# Mutating a nanobody against a YCII-related protein

The target is a YCII-related domain-containing protein from Rhodobacterales.

Target sequence: MIEKSIEIYYDVSTILHAPGGDLLAALEFRNDALEVIDAALEDAGAGEWEGAEIGTDPLTGAPEVNFGFAVDDFDLAEAIVRAAVADTPYVGIREIRRSEQGAPHYA

Starting nanobody, numbered sequentially along the chain: EVQLVESGGGLVEAGGSLRLSCVASGLTFSLSVMAWFRQVPGQEREFVSHIDIRTGTTYYADSVKGRFTISRDNAKNAMYLQMNELKPDDTAVYYCAAVEDLFSSSRRSSSGFFWGQGTQVTVSS

Predicted complex (target, then binder):
């Protein structure tokens, strides 16, 4: 039963002020941000990690990162995520996407 | 484990061209981005270019724009760097790098980032 998921996106080139050449920094950011968010969702029993990617902006080619969680309640999960990152370097979420079809691109 | 093997380096006169290749093997999951970096001994590695393996979107360091072209061949798990109008300042060891996606189905501790062994490019004046 594929159910609800959220996908969390960051424009790491904007956050790191290091466009294009900072793929290693983007990877470190992704992995560190994921660890913070995963811990918060796991502690609350509000989400289960599905996967993580590095992609690129289709116009500029600059790195972007994303990762996703299976959730039961979109609003609760998003609130937990935003609270978890509020006082951290990972506060700059570009977008949280909701899906009721799951997140097959992580599989 | 993912392994990256570069080839195509060598000695070339200024103004000349070289084509570098990087072939990936040992893939557990798909690659998302592949990149070229270069390093002069005693200096930090410098970003050259990357390509999104899924979309083909490219990005270049300012120092190589218009002279270098990155491309991919997903059927061969390969990435290429066509280097034209080479300058002595392009002399370096060129490293292939790749990012692999992460999935919850295995509790991997890997960062998902891999380096090749490097290939020497020497541009004589």

None of these binders has been made or tested, so every structure and binding effect is a computed prediction.

## 1. R54K

Q: The binder's R54, in CDR2, hydrogen-bonds to the backbone of target I54. Does R54K impair binding?

A: No, predicted binding is left intact. Lysine forms a salt bridge with target E53 instead, probably an even trade. The starting sequence remains the working design.

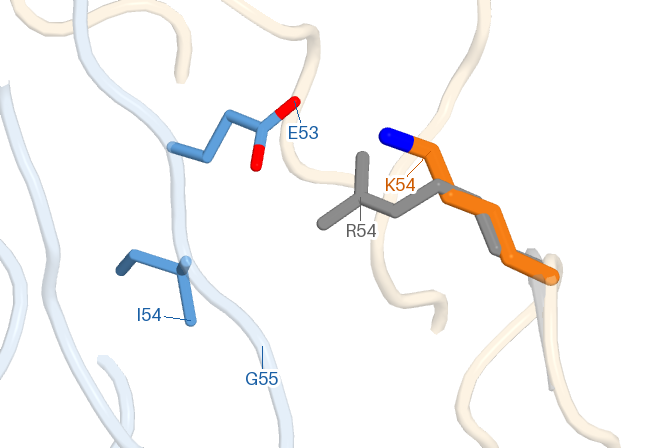
R54K beside target E53, I54 and G55, with the old side chain in gray, the new one in orange and the target in blue. Dashes in these pictures mark polar contacts in a single prediction; a bond that most other predictions lack is treated as absent in the text.

## 2. G112S

Q: G112, in the binder's CDR3, has no lasting contact with the target. Will G112S let the binder engage more strongly?

A: No, about as strongly in the model. Serine finds no steady partner either. Elsewhere, binder H50 gains contact with target T56 and binder R54 loses its hydrogen bond. Glycine stays.

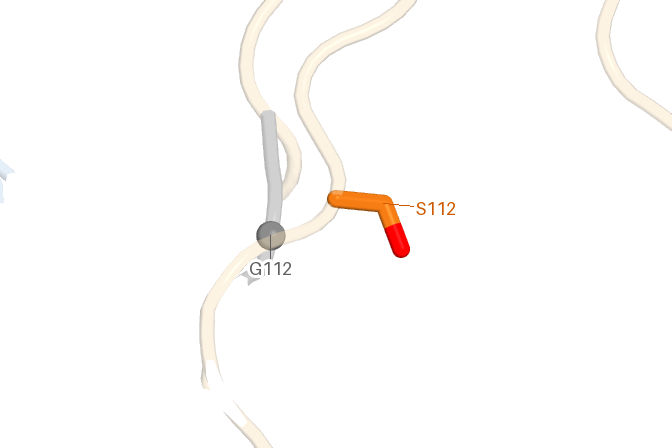
G112S, with no target residue near enough to draw.

## 3. D52I

Q: The binder's D52, in CDR2, rests against target T56 and hydrogen-bonds to its side chain and backbone. Does D52I make a weaker binder?

A: Yes, it is predicted to be weaker, and aspartate stays. The modelled pose is too uncertain to read contacts from, but isoleucine's side chain cannot hydrogen-bond, so it plausibly removes a polar anchor.

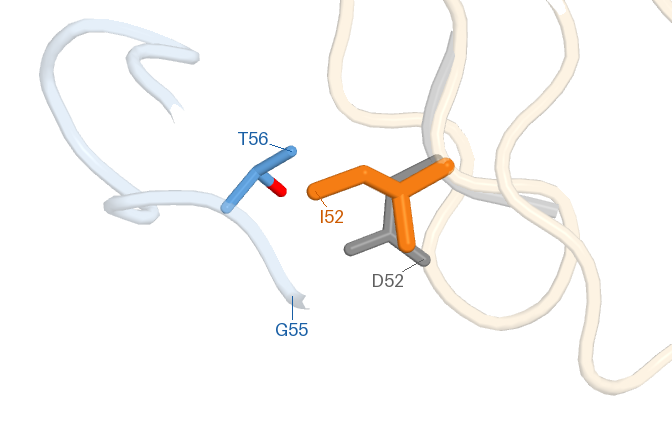
D52I laid onto the earlier design's pose, beside target G55 and T56.

## 4. F113I

Q: F113, in the binder's CDR3, lies against L23, L24 and L27 on a target helix. What does F113I do to binding strength?

A: Predicted strength increases, and F113I enters the working design. Isoleucine touches only L27, but the binder's framework residue F37 now reaches L24. Binder E100 gains a backbone hydrogen bond to target R30, and binder D101 bonds to the backbone of target I54.

In exchange, binder D52 and R54 lose their bonds to the target backbone, and binder L102 loses its packing with target A52. Removing the ring may let the surrounding interface settle more favorably.

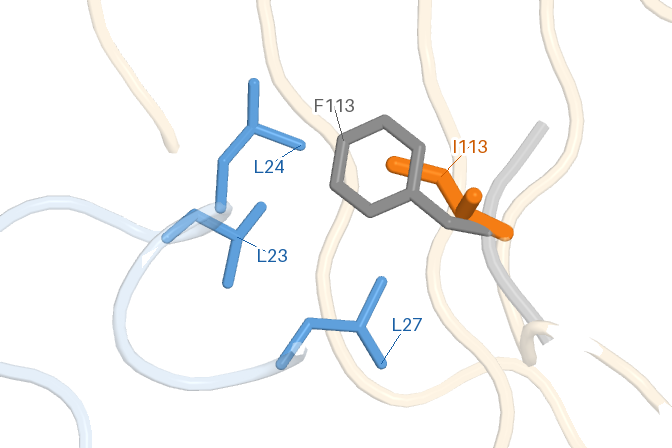
F113I beside target L23, L24 and L27.

## 5. T57L

Q: The binder's T57, in CDR2, only grazes target T56, D57, P58 and G61. Is binding with T57L tighter, looser or the same?

A: Looser, by prediction, so threonine stays. Leucine settles against P58 and some packing appears elsewhere, but binder D101 loses its hydrogen bond to target I54. A larger side chain here may nudge the binder out of position.

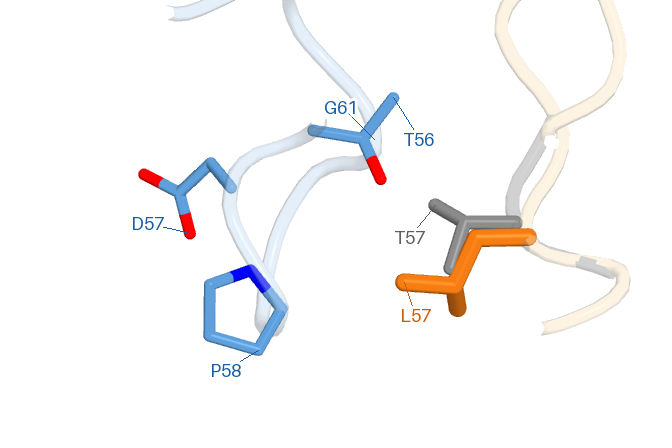
T57L beside target T56, D57, P58 and G61.

## 6. S104I

Q: S104, in the binder's CDR3, sits against target W49 and E50, bonding to the E50 backbone through both its own backbone and its hydroxyl. Does S104I impair binding?

A: Yes, predicted binding is impaired, and serine stays. Isoleucine preserves the packing and backbone pairing but has no hydroxyl, which is likely part of the cost. The bond from binder E100 to target R30 also disappears.

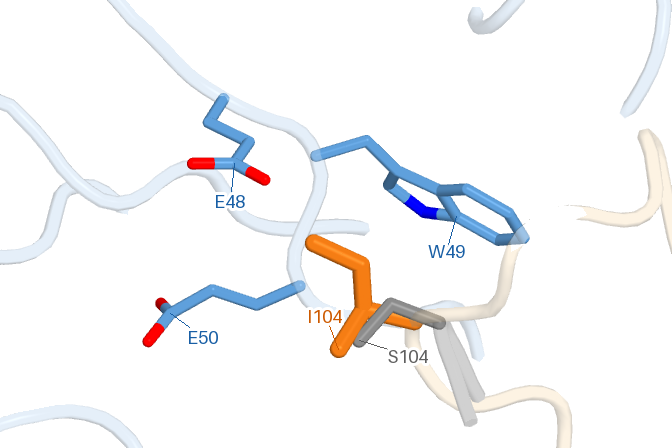
S104I beside target E48, W49 and E50.

## 7. D101N

Q: The binder's D101, in CDR3, hydrogen-bonds to the backbone of target I54 and lies against the similarly charged target E53. Will D101N let the binder engage more strongly?

A: Yes, more strongly in the model, and D101N joins the working design. Asparagine keeps both contacts, while binder T57 closes in on target P58. The likely benefit is that a neutral side chain of nearly the same shape ends the repulsion from E53.

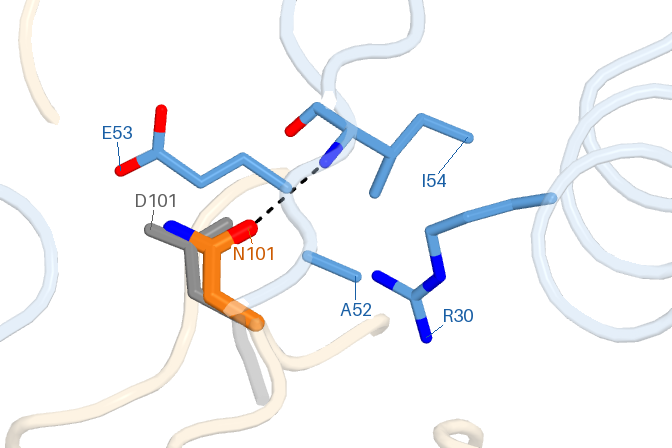
D101N beside target R30, A52, E53 and I54.

## 8. N101H

Q: Binder N101 now touches target E53 and bonds to the backbone of target I54. Does N101H make a weaker binder?

A: Yes, a much weaker one by prediction, so asparagine stays. Histidine touches and hydrogen-bonds to E53 but gives up the I54 bond, and binder T57 loses contact with target P58. A bond to the target's backbone may hold the loop better than one to a flexible side chain.

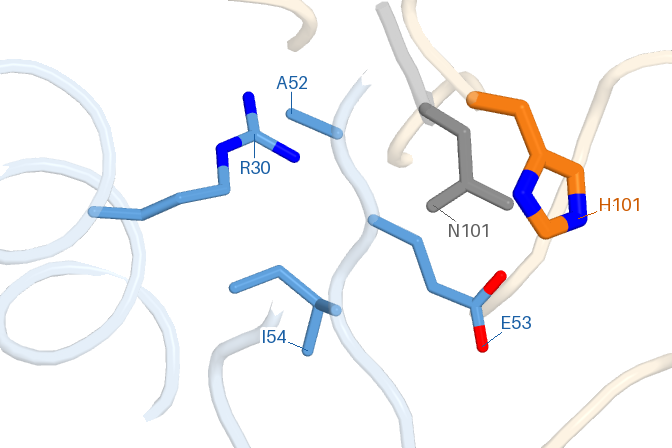
N101H beside target R30, A52, E53 and I54.

## 9. T57R

Q: In the working design, binder T57 leans on target P58. What is the impact of T57R on binding strength?

A: Predicted strength decreases, and threonine stays. Arginine hydrogen-bonds to target T56 and lies along T56, D57 and P58. Binder Y59 and R107 also gain contacts, while binder F47 loses target G21. These changes do not explain the decline, though both leucine and arginine suggest that extra bulk is unwelcome here.

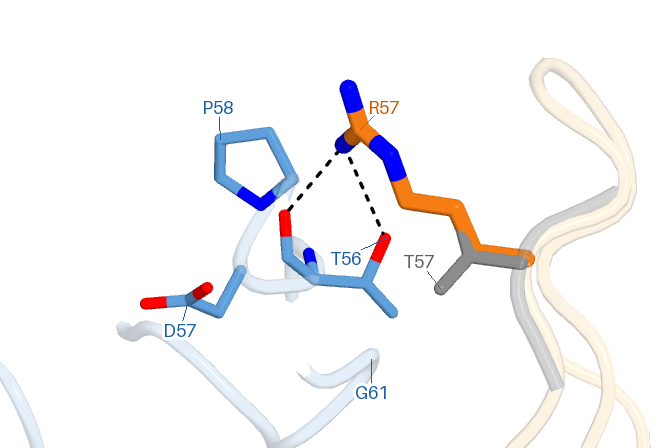
T57R beside target T56, D57, P58 and G61.

## 10. I113D

Q: Binder I113 rests on target L27. What is the verdict on I113D: tighter, looser or the same?

A: About the same in the model, so isoleucine stays. Aspartate still touches L27, and binder Y59 gains a hydrogen bond to the backbone of target G20. A charge beside leucine would usually be costly, so this spot may be partly exposed to water.

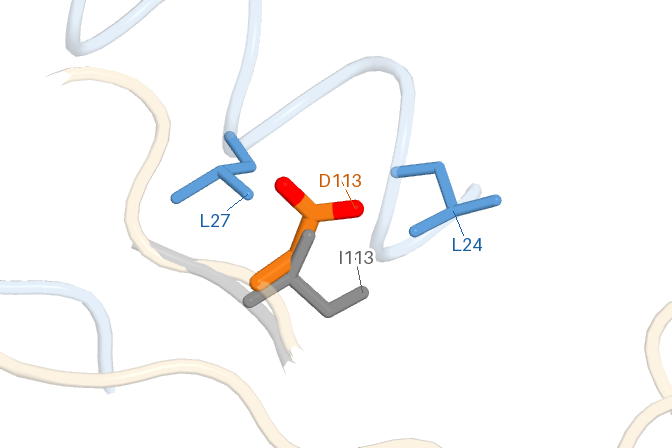
I113D beside target L24 and L27.

## 11. I113T

Q: Binder I113 still supplies the contact with target L27. Does I113T impair binding?

A: Yes, predicted binding is badly impaired, and isoleucine stays. Threonine only brushes L27, and binder S111 loses a backbone hydrogen bond to target N31. Since aspartate is tolerated, polarity alone is an unlikely cause. Losing a firm hold on this helix fits better.

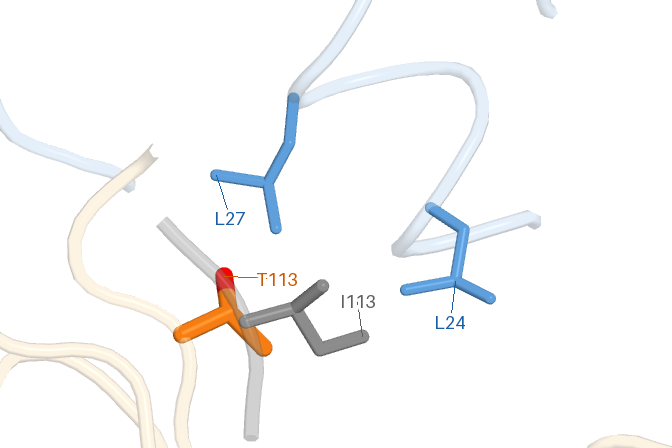
I113T beside target L24 and L27.

## 12. H50F

Q: The binder's H50, in CDR2, hydrogen-bonds to the backbone of target G61 and touches target P63. Will H50F let the binder engage more strongly?

A: No, less strongly by prediction, so histidine stays. Phenylalanine makes no lasting target contact, and nearby contacts reshuffle, with binder Y59 trading target G21 for P63. This loop of the target probably needs a ring that can hydrogen-bond.

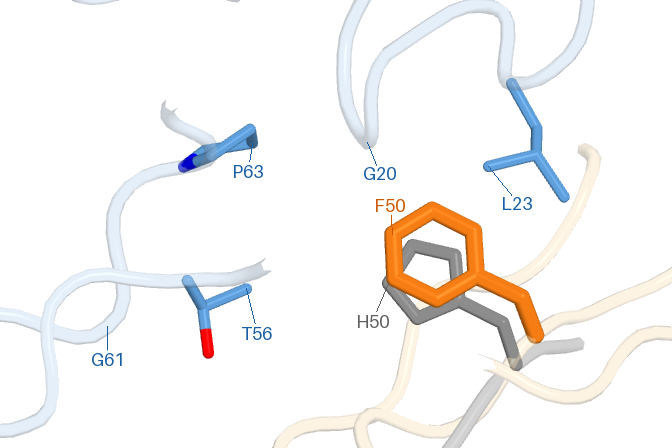
H50F beside target G20, L23, T56, G61 and P63.

## 13. V33T

Q: V33, in the binder's CDR1, nestles against target L23. Does V33T make a weaker binder?

A: Yes, weaker in the model, and valine stays. Threonine keeps the same contact, so the contacts alone offer no explanation. One possibility is that its hydroxyl gives up water to sit beside a nonpolar leucine.

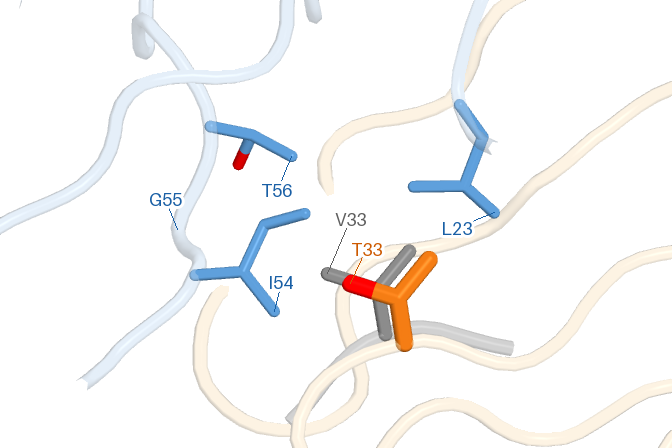
V33T beside target L23, I54, G55 and T56.

## 14. N101R

Q: Binder N101 lies against target E53 and bonds to the backbone of target I54. How does N101R affect binding strength?

A: Predicted strength decreases, so asparagine stays. Arginine touches E53 without forming a salt bridge and bonds to the backbone of target H105 instead of I54. Binder Y59 gains a bond to target G20, but binder T57 leaves target P58. As with histidine, losing the I54 bond is a likely cost.

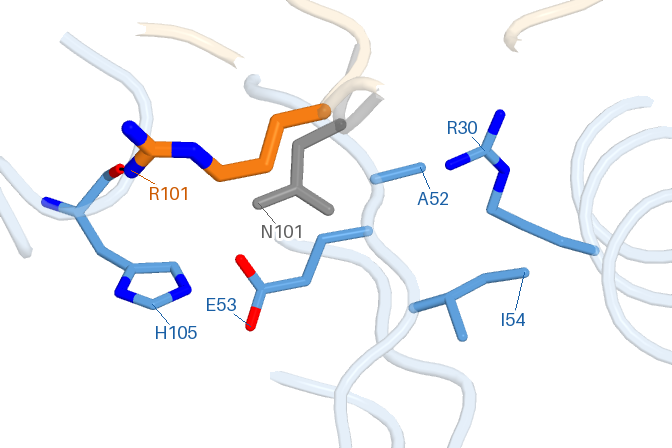
N101R beside target R30, A52, E53, I54 and H105.

## 15. F103Y

Q: F103, in the binder's CDR3, rests against target Y106. Does F103Y give tighter, looser or unchanged binding?

A: Tighter, by prediction, and F103Y joins the working design. Tyrosine keeps the Y106 contact while also touching and hydrogen-bonding to target E53. The added hydroxyl probably helps by giving that carboxylate a partner without sacrificing the ring's packing.

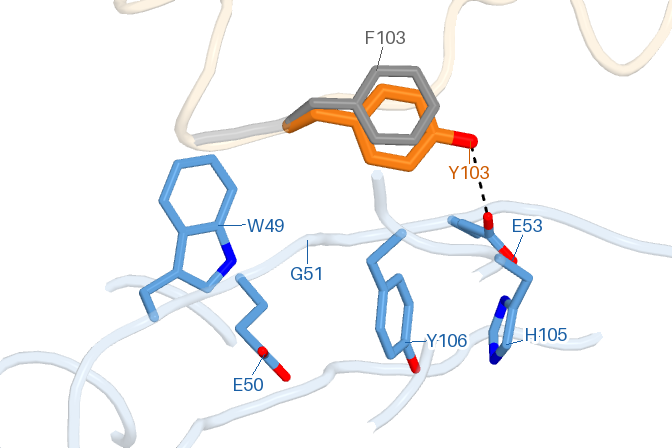
F103Y beside target W49, E50, G51, E53, H105 and Y106.

## 16. N101S

Q: Binder N101 contacts target E53 and the backbone of target I54, now with binder Y103 nearby. Does N101S impair binding?

A: Yes, predicted binding is severely impaired, and asparagine stays. Serine only skims target A52 and E53, and the I54 bond is gone. Binder Y103 loses its bond to E53, and binder D52 and T57 lose contacts too. Serine is probably too short to brace the loop.

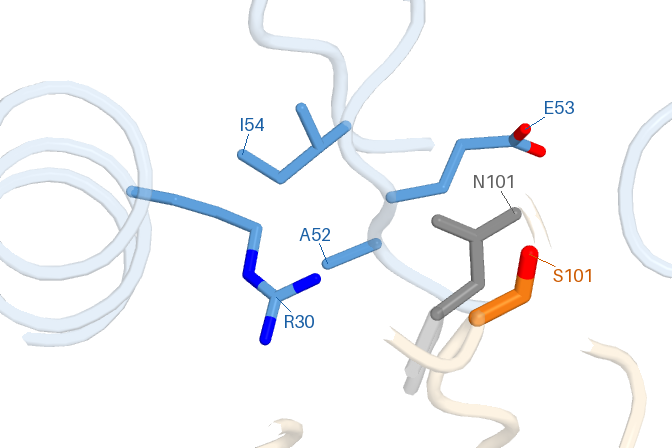
N101S beside target R30, A52, E53 and I54.

## What this target wants from a binder

The best is design 15, which carries D101N + F103Y + F113I and is predicted to bind far better than the starting nanobody.

Final sequence: EVQLVESGGGLVEAGGSLRLSCVASGLTFSLSVMAWFRQVPGQEREFVSHIDIRTGTTYYADSVKGRFTISRDNAKNAMYLQMNELKPDDTAVYYCAAVENLYSSSRRSSSGIFWGQGTQVTVSS

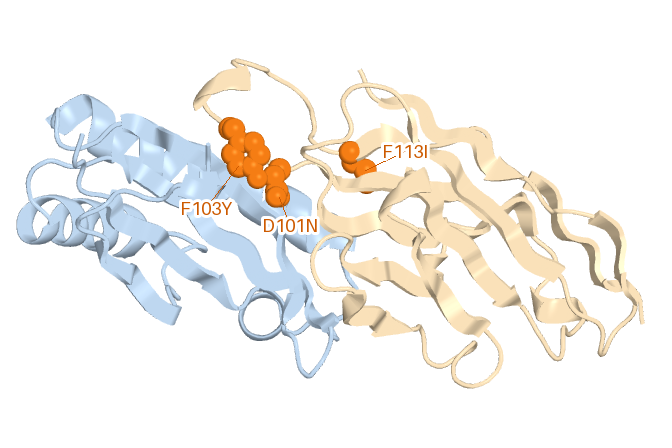
The final complex, with the target in pale blue, the binder in pale orange and the mutated side chains as orange spheres.

Along the target strand from W49 to I54, the predictions favor well-placed hydrogen bonds from the binder's CDR3. The backbones of binder L102 and S104 pair with target A52 and E50, and serine beats isoleucine at 104. Binder position 101 does best with asparagine, which reaches the backbone of target I54 without repelling E53. Tyrosine at binder 103 serves both target E53 and Y106.

Against the target's L23, L24 and L27, the predictions favor mostly nonpolar contacts, from binder V33, F37, V99, I113 and W115. Position 113 is less simple: isoleucine beats phenylalanine, but aspartate does about as well. Near target T56 to P63, they favor the hydrogen bonds of binder H50 and D52 and a small residue at binder 57.

The predictions argue against nonpolar replacements at binder 50, 52 and 104, threonine at 33 or 113, leucine or arginine at 57, and any residue at 101 that repels target E53 or misses the I54 backbone.